A phenylalanine on the target's last helix sits among a cluster of nanobody side chains, some from the binding loops (CDRs) and one from the framework. The target is a DUF4248 domain-containing protein from Cytophagales. Every structure and binding change here is computed by a prediction model, and none is measured in the lab.

Target sequence: MKREITKTEETGNKPEIFVLKPYNHKQLADFYGVCWLTFQRWVKKHDEEIGKKNGHFYSIKQVLIIFKIFGMPKRFKVSLSEVEEMFKAA

Starting nanobody: EVQLVESGGGLVQPGRSLTLSCAASGFTITDYIVGWYRQAPGKQRELVAAIVVFRIMYRDSVKGRFTISRDNAKNSIYLQMNSLRPEDTALYYCAALGLYNSGLTYWGQGTQVTVSS

In silico complex, binder last:
Amino acid sequence: MKREITKTEETGNKPEIFVLKPYNHKQLADFYGVCWLTFQRWVKKHDEEIGKKNGHFYSIKQVLIIFKIFGMPKRFKVSLSEVEEMFKAA
Amino acid sequence: EVQLVESGGGLVQPGRSLTLSCAASGFTITDYIVGWYRQAPGKQRELVAAIVVFRIMYRDSVKGRFTISRDNAKNSIYLQMNSLRPEDTALYYCAALGLYNSGLTYWGQGTQVTVSS
Repeated sequence: MKREITKTEETGNKPEIFVLKPYNHKQLADFYGVCWLTFQRWVKKHDEEIGKKNGHFYSIKQVLIIFKIFGMPKRFKVSLSEVEEMFKAA
Repeated sequence: EVQLVESGGGLVQPGRSLTLSCAASGFTITDYIVGWYRQAPGKQRELVAAIVVFRIMYRDSVKGRFTISRDNAKNSIYLQMNSLRPEDTALYYCAALGLYNSGLTYWGQGTQVTVSS
């Protein structure tokens, strides 16, 4: 059977469990299936909305903003306990 | 001034339904992570449902019975509660957590839901 490649096609054979936490640039580029430079161009277009990283990592809120702008891959799950921790920390 | 105002609570028999509403003012809910918490007497407050960007999540004990939704035009969040059980008795709170900048958490005053024969 031939492999199909479309914009809606997942890049992997097996779903990955998304854990809501800080991620670095490379990790997020990998989530979207693009190279580091391509993801840098995406983020640059939305620099005001996303903001600057704290060191090498995007904060959880910045990660959620990135997901809002570029879409959340359908194979990721966010646990209720992670959301509860966000409300508690705030 | 930021405000969250819950309504729709009441006394109902087991197996019945209620719809809770939460009207937000002073901010736009689309820029927030929103959810419903509940607190039973003598218990800690627990998150029962949330909308995180495009993901909806439920506590296992309410999954399949409760439905969270958002109406951006009315700047409101809802909790449809079906097949209510006595253990759902609690004070229900609407909550919003800021997504942008430093983000602030806002809480409503709560609306009482009592499920009893």

Numbering runs sequentially along each chain, without an antibody scheme. That phenylalanine is target F87, initially surrounded by binder I33, Y37, A95, L97 and T105. Each design edits the baseline, meaning the best nanobody so far.

The first design pairs D31G in CDR1 with R59W in CDR2. D31 forms a salt bridge with target K68, while R59 forms one with target E84 and rests against L80. With both edits introduced, predicted affinity falls. The model cannot place this binder confidently, but losing two charge pairs is a plausible cause.

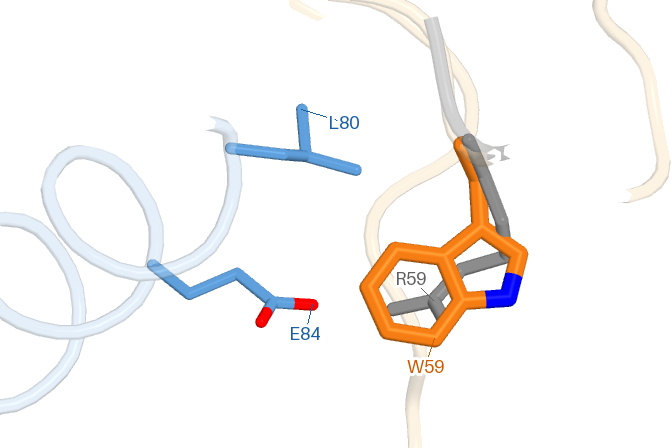
R59W overlaid on the baseline pose near target L80 and E84, with the old side chain gray, the new one orange and target residues blue. Throughout, dashed lines are the polar contacts of just the one model drawn; only those that persist from model to model count as bonds in the text.

R59A alone removes the arginine that meets target L80 and E84. Predicted affinity stands below the baseline's. No reliable pose emerges, though alanine has neither the reach nor the charge to replace that arginine.

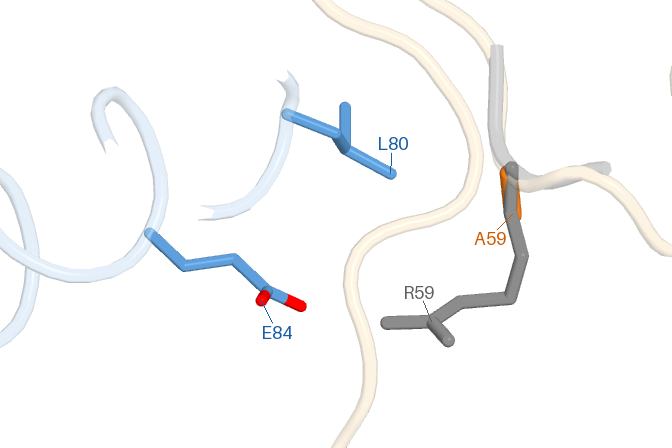
R59A overlaid on the baseline pose, with target L80 and E84.

G35T changes a CDR1 glycine that only grazes target F87. Once it is introduced, the modelled interaction strengthens, and this becomes the baseline. T35 packs against the ring, probably filling space that glycine leaves empty. The gain comes even as binder I33 loses its packing on target L64 and F87, and binder R59 its packing on L80.

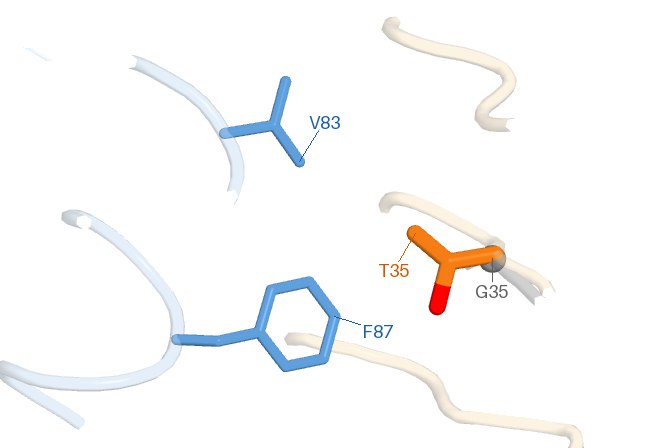
G35T beside target V83 and F87.

Y100W replaces a CDR3 tyrosine that hydrogen-bonds to target E49 and K68 and lies against E49 and I65. The predicted call: much weaker binding. The pose is uncertain, but tryptophan is bulkier and lacks the hydroxyl, which suggests that an aromatic ring alone is not enough.

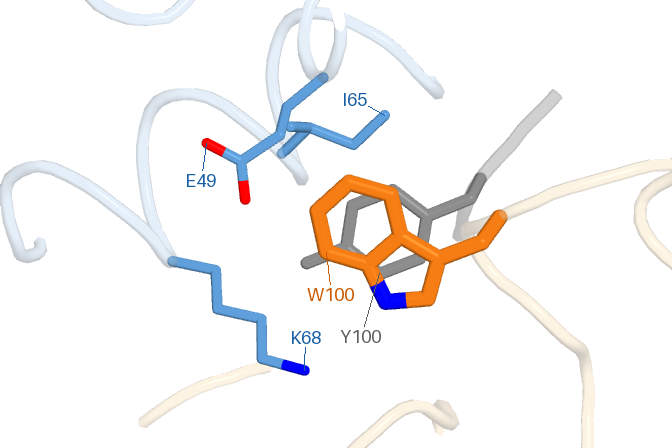
Y100W with target E49, I65 and K68.

The next design combines Y100W with N101F, changing the same tyrosine and a neighbour with no steady target contact. With the pair introduced, computed affinity drops. The missing tyrosine is the likely cause, and without a dependable pose the role of F101 stays unclear.

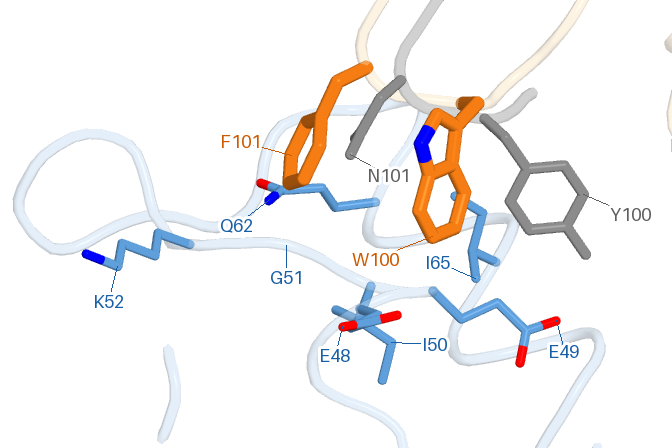
Y100W and N101F overlaid on the baseline pose, near target residues including E49, Q62 and I65.

R59A now comes with Y100R. In this baseline R59 only brushes target L80, while Y100 engages target E49, I65 and K68. Expected affinity lands below the baseline's. There is no trustworthy pose to inspect, and either edit could contribute.

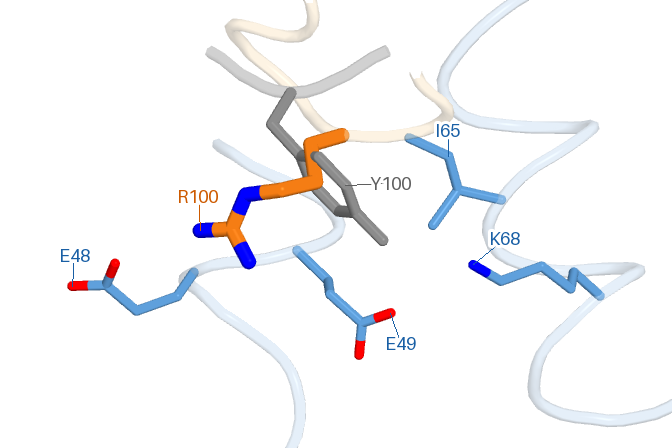
Y100R with target E48, E49, I65 and K68.

F54S removes a CDR2 ring that leans on target M72. Once it is in place, the predicted interaction strengthens, and the edit is carried forward. S54 hardly reaches M72, so the contacts do not explain the gain. Perhaps a smaller residue lets the loop settle more easily.

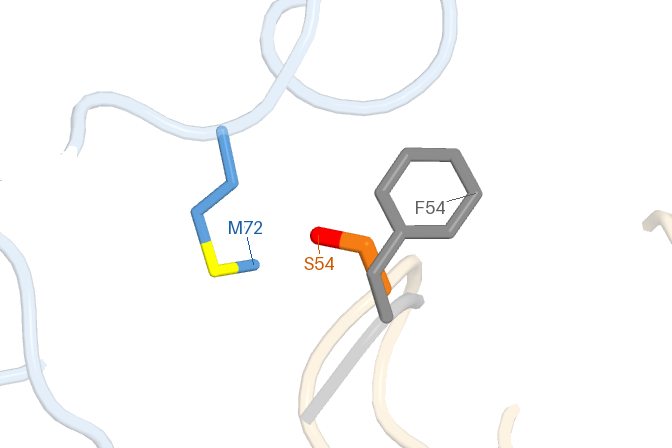
F54S next to target M72.

V53D changes the adjacent valine, which nestles against target L64, K68 and M72. The prediction is a large loss of binding, with no clear pose. Although a lysine is nearby, aspartate probably pays too much to shed water in these mostly nonpolar surroundings.

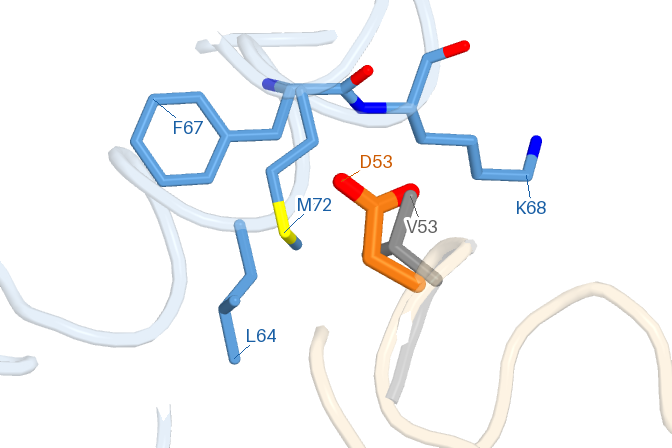
V53D overlaid on the baseline pose, with target L64, F67, K68 and M72.

L99I and S102L come together in CDR3, where L99 contacts target L64 and S102 skims target K61. With both introduced, predicted affinity rises, and they join the baseline. I99 reaches target L64 and I65, L102 covers I60, K61 and L64, and binder Y100 adds packing on K68. Binder V52 and V53 let go of L64, and binder G98 loses a backbone hydrogen bond to K61. Broader nonpolar coverage of this helix likely outweighs those losses, though the two edits' shares cannot be separated here.

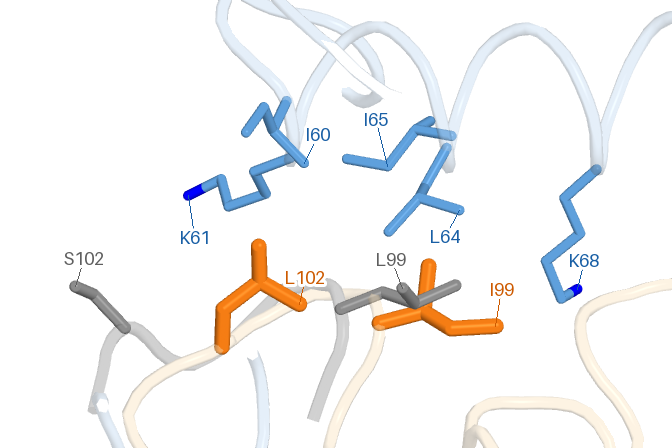
L99I and S102L with target I60, K61, L64, I65 and K68.

S54T adds a methyl group to the serine at the fringe of target M72. Computed affinity stands below that of the baseline. Threonine makes the same marginal contact, so the interface offers no clear explanation.

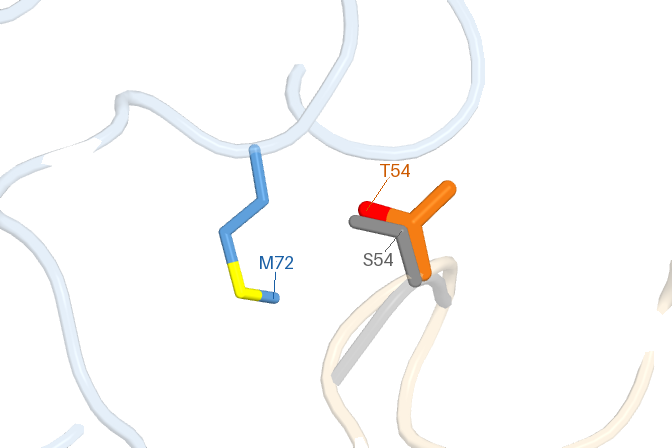
S54T next to target M72.

L102K puts a charge in place of the leucine lying across target I60, K61 and L64. Once it is introduced, the modelled interaction weakens sharply. K102 finds no lasting contact, although binder G98 regains its hydrogen bond to K61. Lysine likely suits neither the nonpolar patch nor the positive charge of K61, which supports a real contribution from L102.

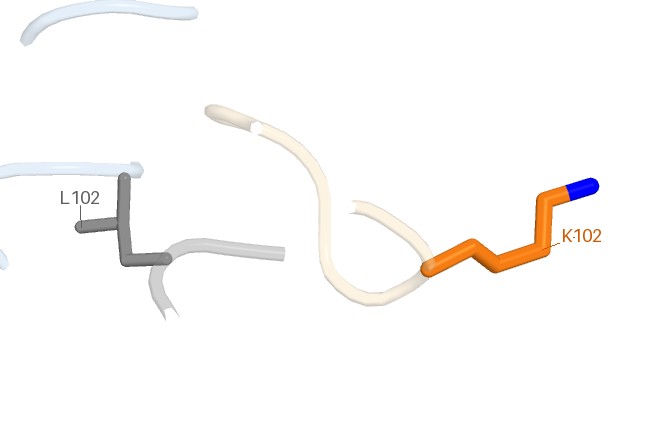
L102K, with the baseline binder overlaid on the new pose and no target residue close enough to draw.

V52I and Y100R alter a CDR2 valine touching target V78 and the tyrosine against target E49, I65 and K68. The predicted call: binding is greatly reduced. I52 contacts target L64 instead, and binder A50 loses target V83. R100 makes a salt bridge with E49 and a backbone hydrogen bond to K61, but its charge sits close to K68. Repulsion there may offset the new bridge, and V52I may also cost something.

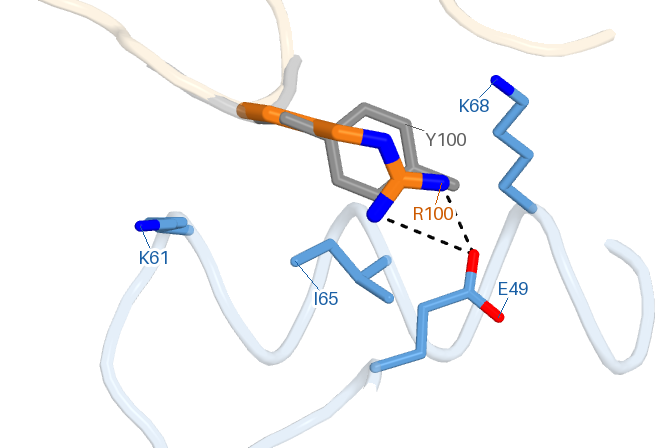
Y100R with target E49, K61, I65 and K68.

I99D and Y100L change the isoleucine on target L64 and I65 along with that same tyrosine. With these introduced, predicted affinity falls steeply. D99 only grazes target S59 and K61, L100 moves to target I60 and A90, and other contacts rearrange, with binder L102 leaving I60. Putting a charge on a nonpolar patch while removing the bond to E49 probably unseats the loop.

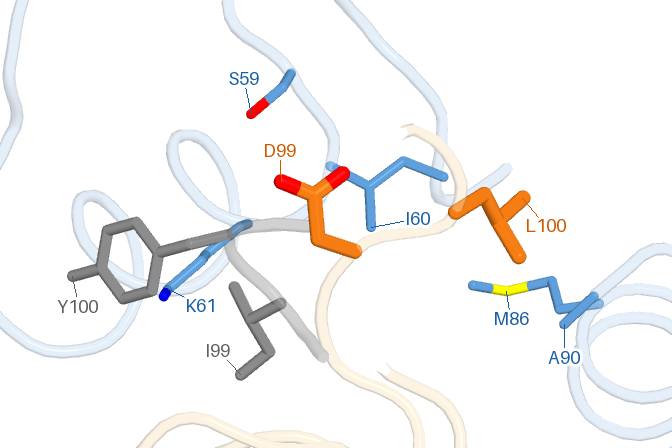
I99D and Y100L near target S59, I60, K61, M86 and A90, with the baseline binder overlaid on the new pose.

L97W and G103M enlarge two CDR3 residues. L97 sits against target M86 and F87, and G103 just reaches target A90. Expected affinity ends up far below the baseline's. The model settles on no firm pose, so crowding around F87 is only a guess, as is lost loop flexibility.

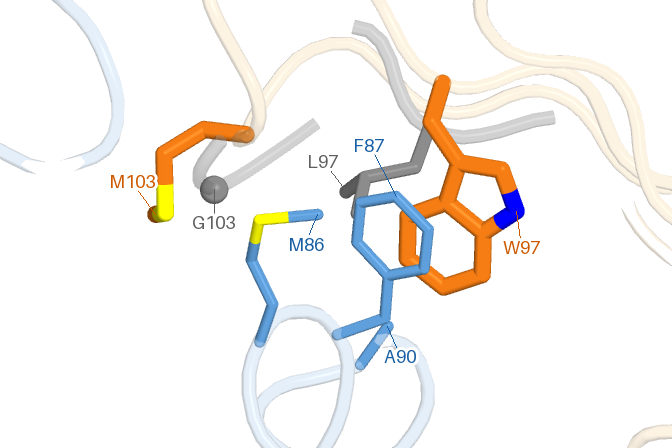
L97W and G103M with target M86, F87 and A90.

D31E lengthens the acid that pairs with target K68. Once the edit is made, the predicted interaction weakens. E31 keeps the charge but loses the salt bridge, suggesting that this pairing depends on aspartate's shorter reach.

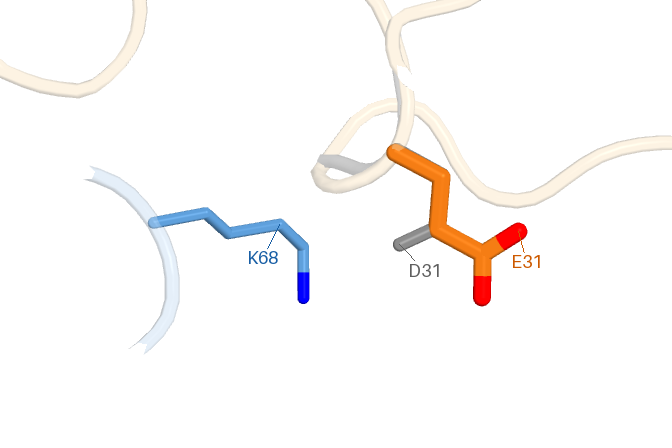
D31E beside target K68.

T35M replaces the threonine tucked against target F87. The prediction is much poorer binding. M35 touches both V83 and F87 on the target, while binder L102 loses I60 and binder Y100 gains a backbone hydrogen bond to K61. The longer side chain may overfill a small space and shift the binder.

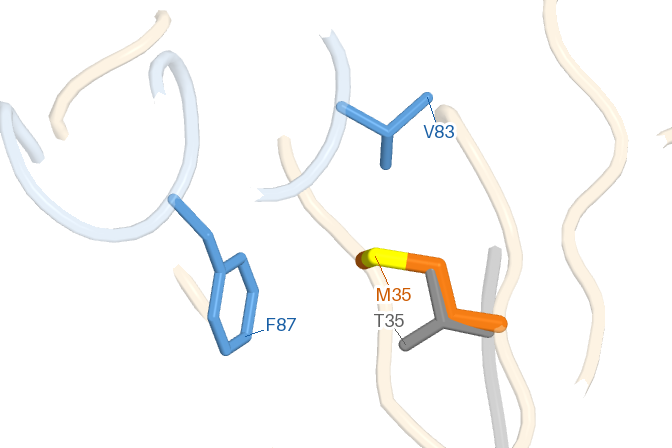
T35M with target V83 and F87.

T30Y and T35M change two CDR1 threonines, one in glancing contact with target K68 and the other on target F87. With the pair introduced, computed affinity drops steeply. Y30 packs against K68 and M35 again reaches V83 and F87. In CDR2, however, A50 and V52 lose their packing, and R55 loses a hydrogen bond to the backbone of target K74. The added tyrosine contact apparently cannot make up for methionine at 35.

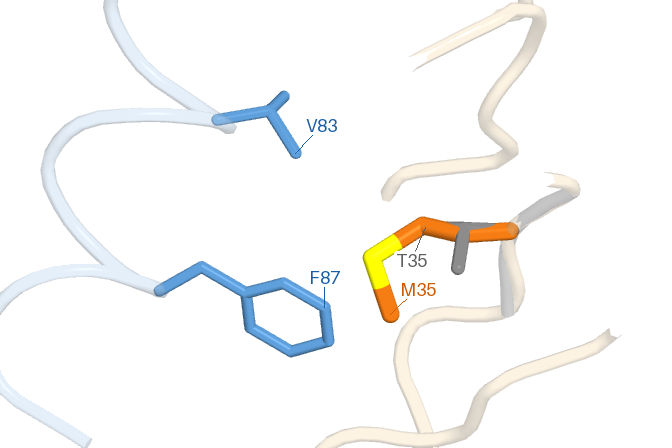
T35M near target V83 and F87, with the baseline binder overlaid on the new pose.

M57I and G103S edit a CDR2 methionine spanning target V78, S79, L80 and V83, and the glycine near target A90. Predicted affinity stands above the baseline's, and both edits are kept. I57 contacts just V78 and L80, S103 still only brushes A90, and binder R59 regains its salt bridge with target E84. A compact, branched residue at 57 may help position that arginine, but neither edit is tested alone.

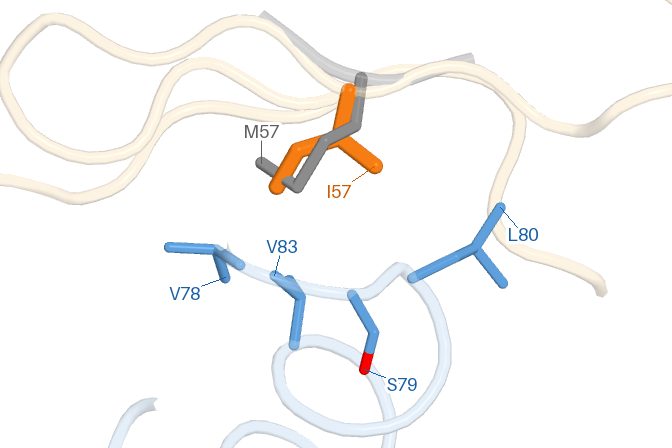
M57I with target V78, S79, L80 and V83.

Y100Q replaces the tyrosine that hydrogen-bonds to target E49 and presses against E49, I65 and K68. Once it is introduced, the modelled interaction weakens greatly. Q100 makes only faint contact with target K61 and I65. Glutamine can form hydrogen bonds, but this position seems to need a ring and a hydroxyl together.

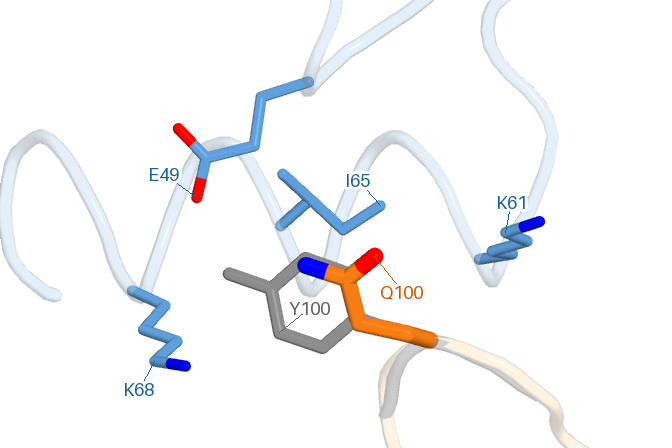
Y100Q with target E49, K61, I65 and K68.

The best design overall carries G35T, F54S, M57I, L99I, S102L and G103S. It is predicted to bind far better than the start, and its modelled interface is confident.

Final nanobody: EVQLVESGGGLVQPGRSLTLSCAASGFTITDYIVTWYRQAPGKQRELVAAIVVSRIIYRDSVKGRFTISRDNAKNSIYLQMNSLRPEDTALYYCAALGIYNLSLTYWGQGTQVTVSS

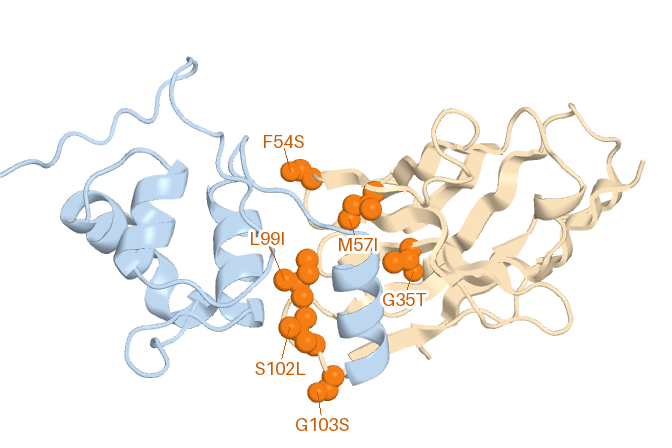
The final complex, with the target pale blue, the binder pale orange and the side chains that differ from the start as orange spheres.

Against this target, the predictions favor closely fitted nonpolar contact in two areas. Target F87 is enclosed by binder T35, Y37, A95, L97, T105 and W107, with threonine at 35 preferred over both glycine and methionine. The target helix running through I60 to K68 is best served by aliphatic I99 and L102 and by tyrosine at 100. Every design that replaces this tyrosine ranks lower.

Around those areas, nonpolar binder residues L47, V53 and I57 cover target M72, V78, L80 and their neighbours, and serine is the preferred residue tried at 54. The polar contacts to preserve are binder D31 with target K68, binder R59 with target E84, and binder R55 with the target backbone at P73, K74 and F76.

The predictions argue against aspartate at 53, lysine at 102 and a longer acid at 31. From paired edits only, they also caution against aspartate at 99 and large residues at 97 and 103. They favor side chains that fit without displacing their neighbours, even over ones that touch more of the target.